# Nanobody mutations at the surface of a bacterial DUF5615 protein

The nanobody covered a patch on a bacterial DUF5615 domain-containing protein, made up of a short aromatic-rich helical turn, a neighbouring strand and the surrounding loops. All structures and binding effects here came from a model, and nothing was tested in the lab.

Target sequence: MKVYLDDDMDSNVLIGLLEKAGHKVVSPRAAGTRGQTDENHLRYAAEQGFVLLTANAVDFIELHQQWMSRRETHHGILIVYRENNPVQDMTLQEIAQAITRVERSGLGLENSYQNLNFWRGGGQA

Starting nanobody: QVKLEESGGGLVQAGGSLRLSCAASGSTSSLDQMGWFRQAPGKEREFVADIKIADGSTYYADSVKGRFTIYRDNYKNTVYLQMNSLKPEDTAVYYCNAWDVKKKAPYWGQGTQVTVSS

Predicted starting complex, target first:
């Protein structure tokens, strides 16, 4: 999968895990987009053909809805929900594994947002 | 707490149809999506479909697009999965799920078996 990281997901460890899993990854540091607005991050991802990964659910769901109403398009948004609780939150390894599960599922992500926490750990009932 | 109850699974021949139901009860005001995952024996759980509660938008896995339809009954906090043109590869336990935006927590049903014979 081609993944662009939002500033809040920009981690050398996560980049390494995603690349080891066979994903192509771009960080804001590498793209020269560090510290830009959420819309500029989504625009970069959309223009470059990347799925955006973020932990900022509220702002990116709102941007998505605004873009759909304006008939703008993107290649998908993956949202990680976090509580700043290392017991409850997905680890970086779990995030990378969840992204791989999304790719292997064949789910088309164009013009959609998806909750990545549903893809954690195989989701056994 | 939210409770999800699935129904409508069963045995059906290939080419047939089933409708799954998922009723949500309890403290449902913070749910922002409901959907379905499925798990076949020996495989990982996979996404099937979801519906966003705020705007009614729907999303489907490529393997079910055009055959399955997810929709919601506003009166009953119930989500349905209409499954048409069923194939043996659709055989799985189907799990309803929901996301609570305040608790940032998933809810899962107990699952309902769908078996498609050739």
């Amino acid at each position: 999968m081609k993944v662009y990281l939002d500033d809040d997901m920009d981690s050398n460890v996560l980049i390494g895990l995603l690349e080891k899993a066979g994903h192509k990854v771009v960080s804001p540091r590498a793209a020269g987009t560090r510290g830009q607005t959420d819309e500029n991050h989504l625009r970069y991802a959309a223009e470059q053909g990347f799925v955006l990964l973020t932990a900022n659910a509220v702002d990116f769901i709102e941007l998505h809805q605004q873009w759909m109403s304006r008939r703008e398009t993107h290649h998908g948004i993956l949202i990680v929900y976090r509580e700043n609780n290392p017991v409850q939150d997905m680890t970086l390894q779990e995030i990378a594994q969840a992204i791989t599960r999304v790719e292997r599922s064949g789910l088309g992500l164009e013009n959609s947002y998806q909750n990545l926490n549903f893809w954690r750990g195989g989701g056994q009932a | 707490q939210v409770k999800l109850e699935e129904s409508g699974g069963g045995l059906v021949q290939a080419g047939g149809s089933l409708r799954l139901s998922c009723a949500a009860s309890g403290s449902t005001s913070s749910l922002d999506q409901m959907g379905w995952f499925r798990q076949a024996p020996g495989k990982e759980r996979e996404f099937v479909a979801d519906i966003k509660i705020a705007d009614g938008s729907t999303y489907y896995a490529d393997s079910v697009k055009g055959r399955f339809t997810i929709y919601r009954d506003n009166y009953k906090n119930t989500v349905y999965l209409q499954m048409n043109s069923l194939k043996p590869e659709d055989t799985a336990v189907y799990y309803c799920n929901a996301w609570d935006v305040k608790k940032k927590a998933p809810y899962w049903g107990q699952g309902t078996q769908v078996t498609v014979s050739s």

Residues are numbered sequentially along each chain, without an antibody numbering scheme. At the outset, several nanobody side chains surrounded target F118, while framework F37 and F47 lay against target W119. Each variant was built on the best design so far, called the parent, and compared with it.

## The Y81 loop, the Y113 strand and F118 on the target

The first variant was D32->S/K104->Q. Nanobody D32, in CDR1, had grazed target Y81, while K104, in CDR3, had formed a salt bridge with target E83 and hydrogen-bonded to the R82 backbone. Predicted affinity was far lower. No reliable bound structure emerged, so the cost could not be assigned to either of the two lost charges.

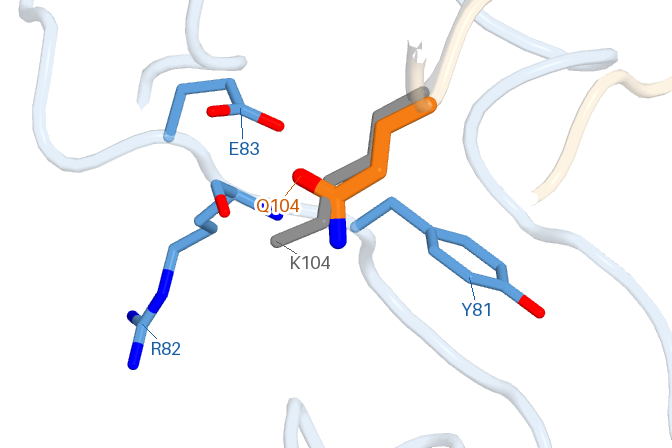
K104->Q beside target Y81, R82 and E83, with the old side chain gray, the new one orange and target residues blue. Each close-up shows one of several predicted models, with close polar atoms joined by dashes; only those that persist from model to model count as bonds in the text.

D50->Y/K52->G altered CDR2, where D50 had brushed target Q114, and K52 had rested on target Y113 and hydrogen-bonded to its backbone. The pair was predicted to diminish binding severely, and the model could not place the nanobody with confidence. Glycine has no side chain to replace lysine's contacts, and tyrosine may have crowded the strand.

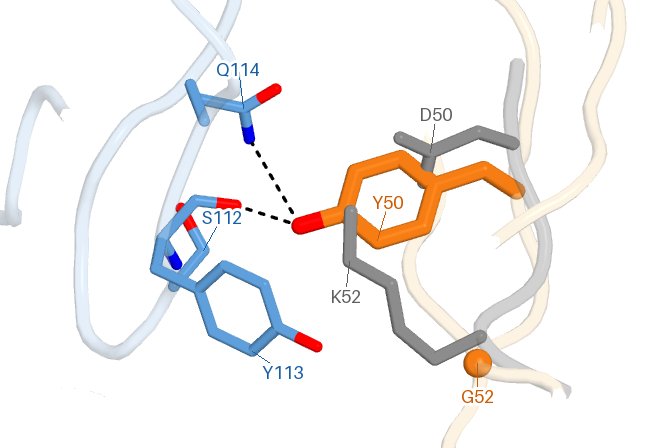
D50->Y/K52->G near target S112, Y113 and Q114.

Next came Q33->W/W99->N. In CDR1, Q33 had touched target F118, and in CDR3, W99 had spanned target Y81, N115, N117 and F118. Predicted affinity was much lower, with no dependable complex. Asparagine probably could not fill the space of the broad indole ring, although the added bulk at 33 may also have hurt.

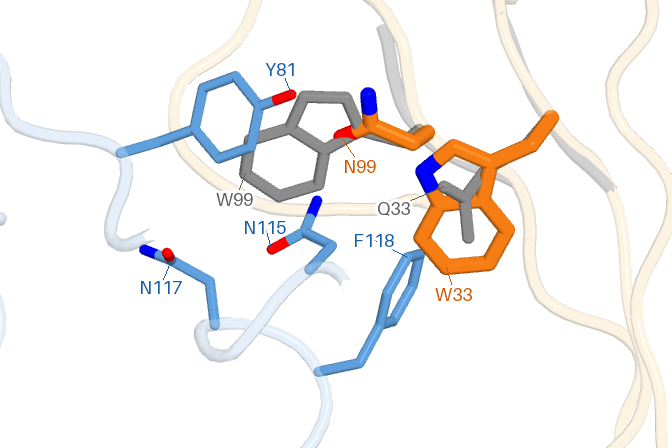
Q33->W/W99->N with target Y81, N115, N117 and F118.

G56->D/K104->R changed a CDR2 glycine with no persistent target contact, along with the lysine paired with target E83. Predicted affinity was essentially unchanged, and the parent stayed. D56 made no lasting contact either. R104 kept the hydrogen bond to the target R82 backbone and still touched E83, but without the salt bridge, suggesting that this ion pair was dispensable.

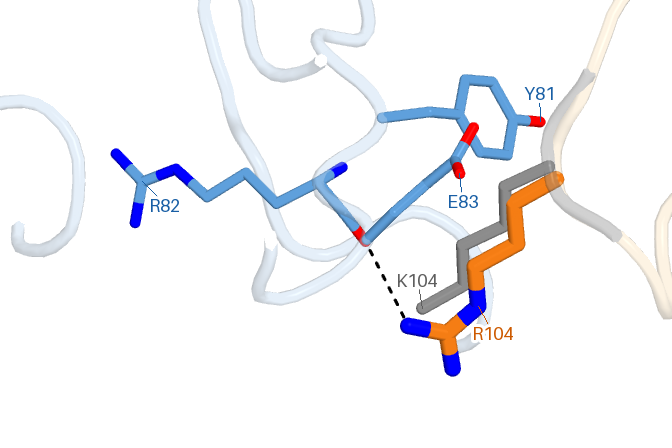
K104->R next to target Y81, R82 and E83.

N97->D/P106->Y replaced two CDR3 residues that had both leaned on target F118. This was predicted to diminish binding sharply, and no convincing pose was found. One plausible cause was the aspartate, since burying a negative charge against a phenyl ring is costly, but it was never tried alone.

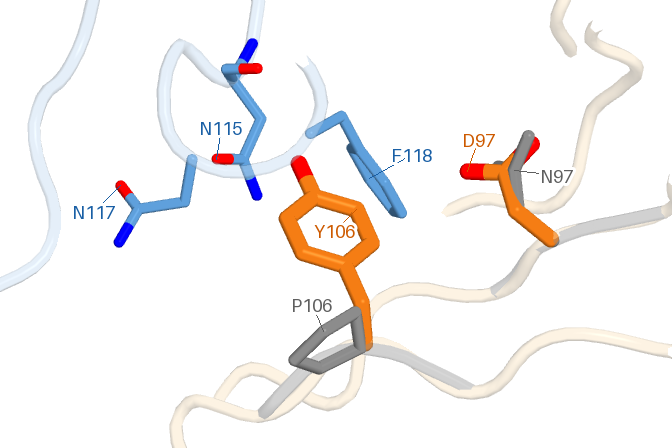
N97->D/P106->Y around target N115, N117 and F118.

K52->I/K104->R changed both the lysine on target Y113 and the lysine at target E83. Predicted affinity was again far lower, without a trustworthy structure. Because R104 had been tolerated earlier, suspicion fell on I52, whose branched hydrocarbon side chain cannot donate a hydrogen bond.

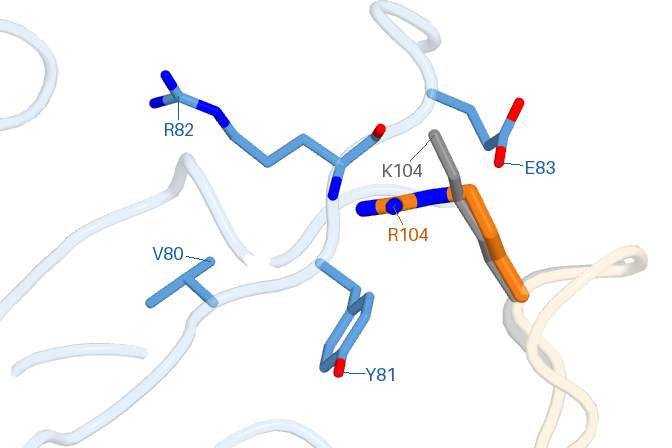
K104->R alongside target V80, Y81, R82 and E83.

## CDR2 and the base of CDR3

In D55->L/P106->L, the CDR2 aspartate had only skimmed target Q65, and the proline had sat against target F118. The variant was predicted to boost binding greatly and became the parent. L55 now lay on target Y113, and L106 reached target R120 as well as F118. The nanobody shifted, gaining contacts such as Y59 with target L107 but losing the salt bridge from its E44 to target R101. Extra hydrophobic burial probably outweighed the losses, though neither leucine could be credited alone.

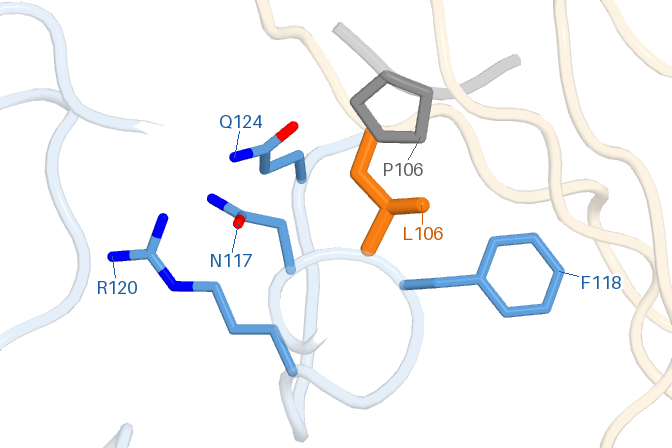
P106->L with target N117, F118, R120 and Q124.

Y59->S/N97->F followed. In the new parent, Y59 of CDR2 had covered target L107 and S112, and N97 had both touched target F118 and hydrogen-bonded to its backbone. Predicted affinity was lower. The pose moved, S59 hardly reached L107, and F97 stayed against F118 without the hydrogen bond. Either loss could have contributed.

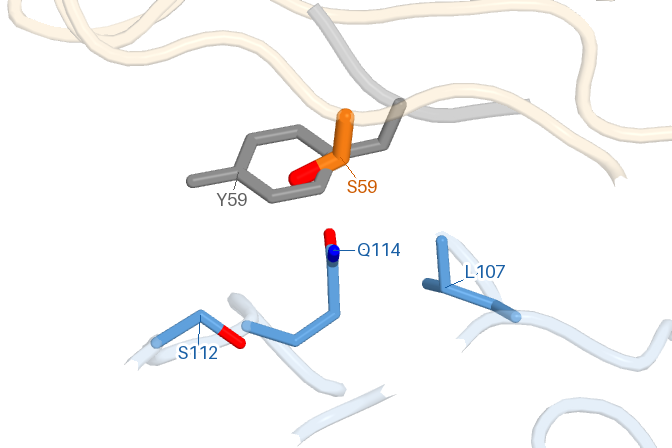
Y59->S facing target L107, S112 and Q114.

N97->M/Y107->F changed the same asparagine at target F118, plus a CDR3 tyrosine that had no stable target contact. It was predicted to diminish binding substantially. M97 touched F118 but lost the hydrogen bond, nanobody F107 stayed off the target, and Y59 lost contact with target L107. These changes did not clearly explain so large a drop.

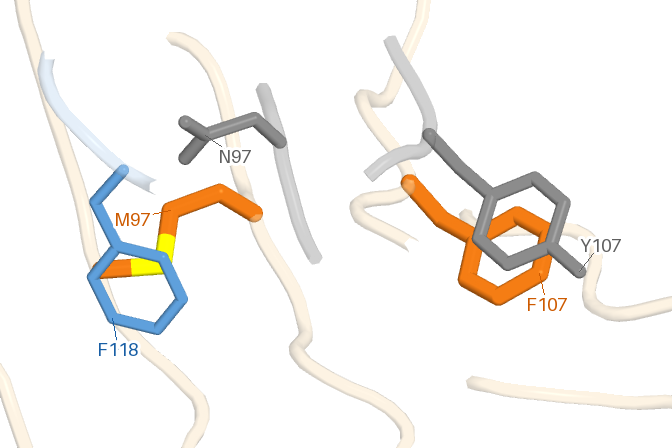
N97->M/Y107->F in the vicinity of target F118.

N97->Y/K104->Y put tyrosines in place of the asparagine at target F118 and the lysine that had touched target Y81 and paired with E83. Predicted affinity held about level, so the parent was kept. Y97 contacted F118, while Y104 lay on Y81 and hydrogen-bonded to it through its own backbone. In the shifted pose, nanobody E44 regained target R101 and D50 hydrogen-bonded to target Q114. Such gains may have offset the losses, so the hydrogen bond at 97 did not appear essential.

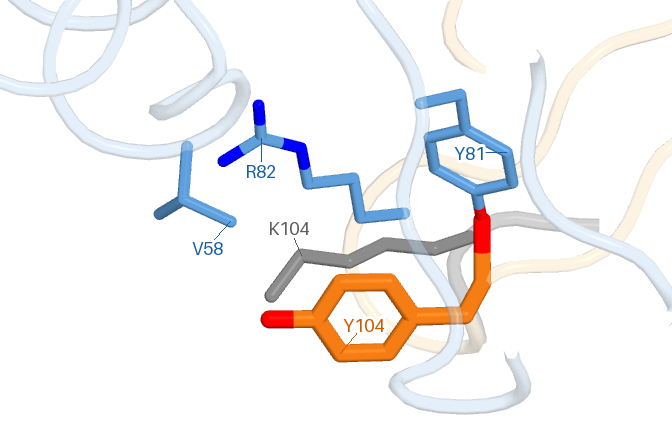
K104->Y near target V58, Y81 and R82.

## CDR3 between target Y81 and F118

G56->D/L106->F changed the non-contacting glycine and the leucine that had touched target F118 and R120. Predicted affinity was higher, making this the parent. F106 contacted target Y81, Q88, N117 and F118, while D56 still had no steady partner. The nanobody resettled, with L55 reaching target M68, D50 hydrogen-bonding to target Q114, and E44 pairing with target R101. A ring bridging two target aromatics was the likelier source of the gain, although an indirect effect of D56 remained possible.

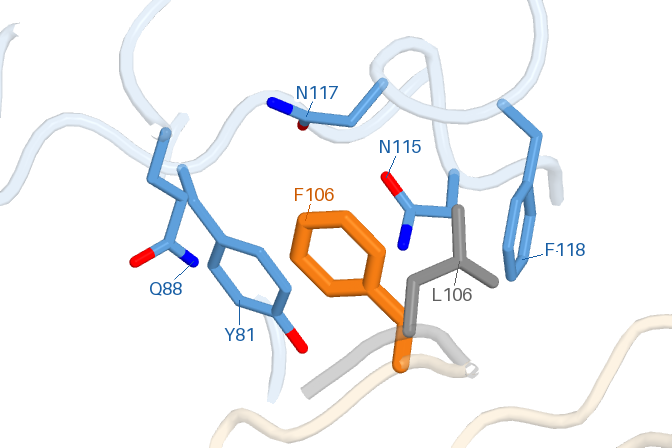
L106->F among target Y81, Q88, N115, N117 and F118.

V101->I/F106->N then altered that ring and a CDR3 valine that had nestled against A57, V58 and I61 on a target helix. The change was predicted to diminish binding. As the pose shifted, I101 moved to target Y81, and N106 kept only a hydrogen bond to the target N117 backbone. That bond probably could not repay the nonpolar contact lost at the two positions.

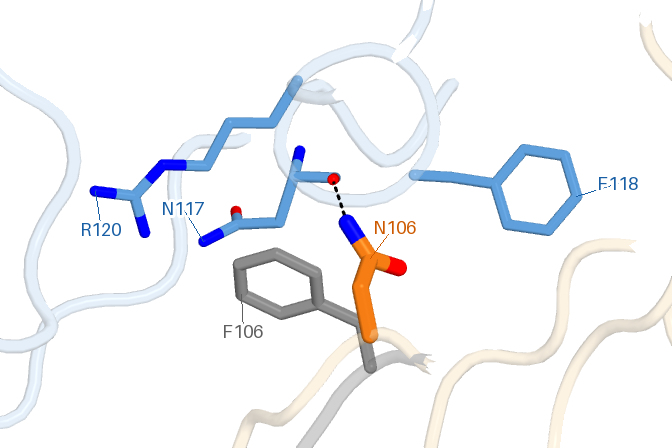
V101->I/F106->N, seen at position 106 with target N117, F118 and R120.

## The target's S112 loop and the interface rim

With D32->T/Y59->R, the aspartate had been just within reach of target Y113, and the tyrosine had rested on target S112 and hydrogen-bonded to the N111 backbone. Predicted affinity was far lower, and the binding mode became uncertain. Arginine may have suited this loop poorly. However, both variants that replaced D32 fared badly, so it may have helped shape the nanobody's own loops.

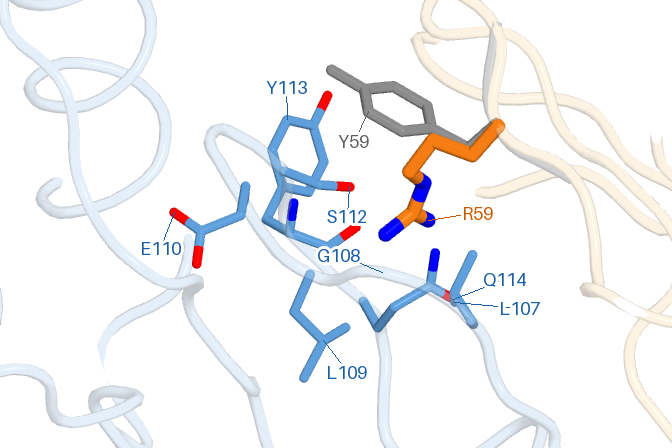
Y59->R by target L107, E110, S112, Y113 and Q114.

K52->F/K102->W replaced the lysine bonded to the target Y113 backbone and a CDR3 lysine that had lightly touched target V58. A steep fall in binding was predicted, with no credible pose. Like glycine and isoleucine, phenylalanine lacks a side-chain donor, which pointed to position 52 again without excluding harm from W102.

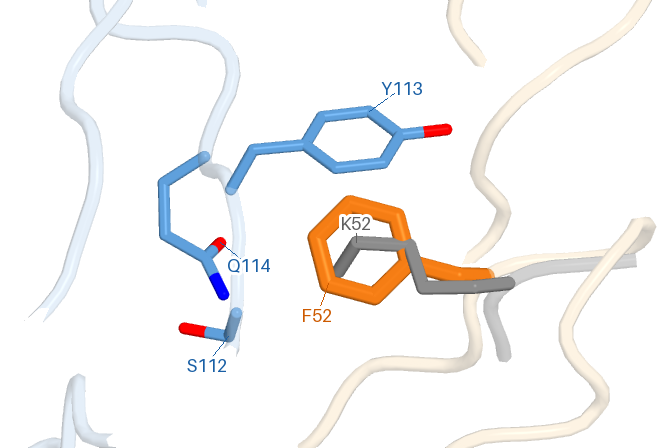
K52->F against target S112, Y113 and Q114.

Y59->N/K104->D changed the tyrosine at target N111 and S112 and reversed the charge that had paired with target E83. Predicted affinity was about the same, and the parent remained. N59 hydrogen-bonded to target S112, perhaps compensating for the missing ring, and D104 touched target Y81. Tolerance of an acid at 104 suggested that the first variant had suffered more from losing D32.

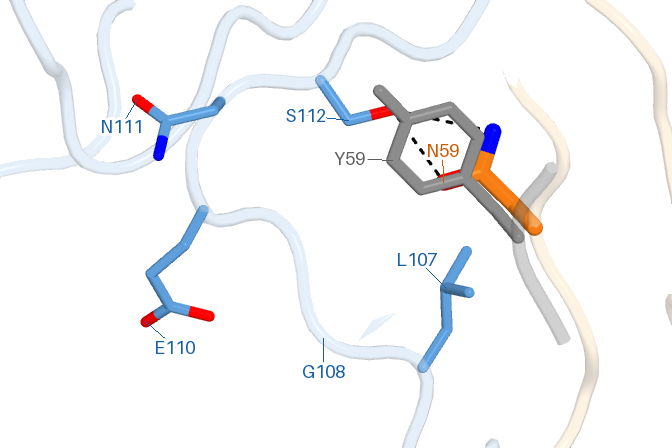
Y59->N along target L107, G108, E110, N111 and S112.

## What this surface wants from a binder

The best design carried D55->L/G56->D/P106->F relative to the start. Its predicted affinity was far higher, and its interface was modelled with confidence.

Final nanobody: QVKLEESGGGLVQAGGSLRLSCAASGSTSSLDQMGWFRQAPGKEREFVADIKIALDSTYYADSVKGRFTIYRDNYKNTVYLQMNSLKPEDTAVYYCNAWDVKKKAFYWGQGTQVTVSS

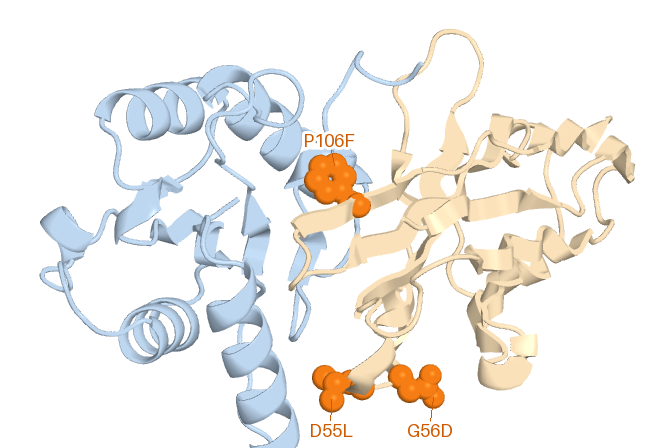
The final complex, with the target pale blue, the nanobody pale orange and side chains that differ from the start as orange spheres.

The predictions favored a largely aromatic core around target Y81, F118 and W119, supplied by nanobody W99 and F106 with framework F37, F47 and W108, though the framework was never varied. They also favored modest hydrophobic side chains, L55 and V101, against the target helix running from A57 to M68, and lysine at 52 to bond with the target Y113 backbone.

Nanobody position 104 accepted positive, negative and aromatic residues, and 59 accepted tyrosine or asparagine. At 97, asparagine was the safest choice, with only tyrosine matching it. Since mutations always came in pairs, the warnings are inferences: avoid replacing D32 or K52, putting small polar residues at 99 or 106, or placing an acid against target F118.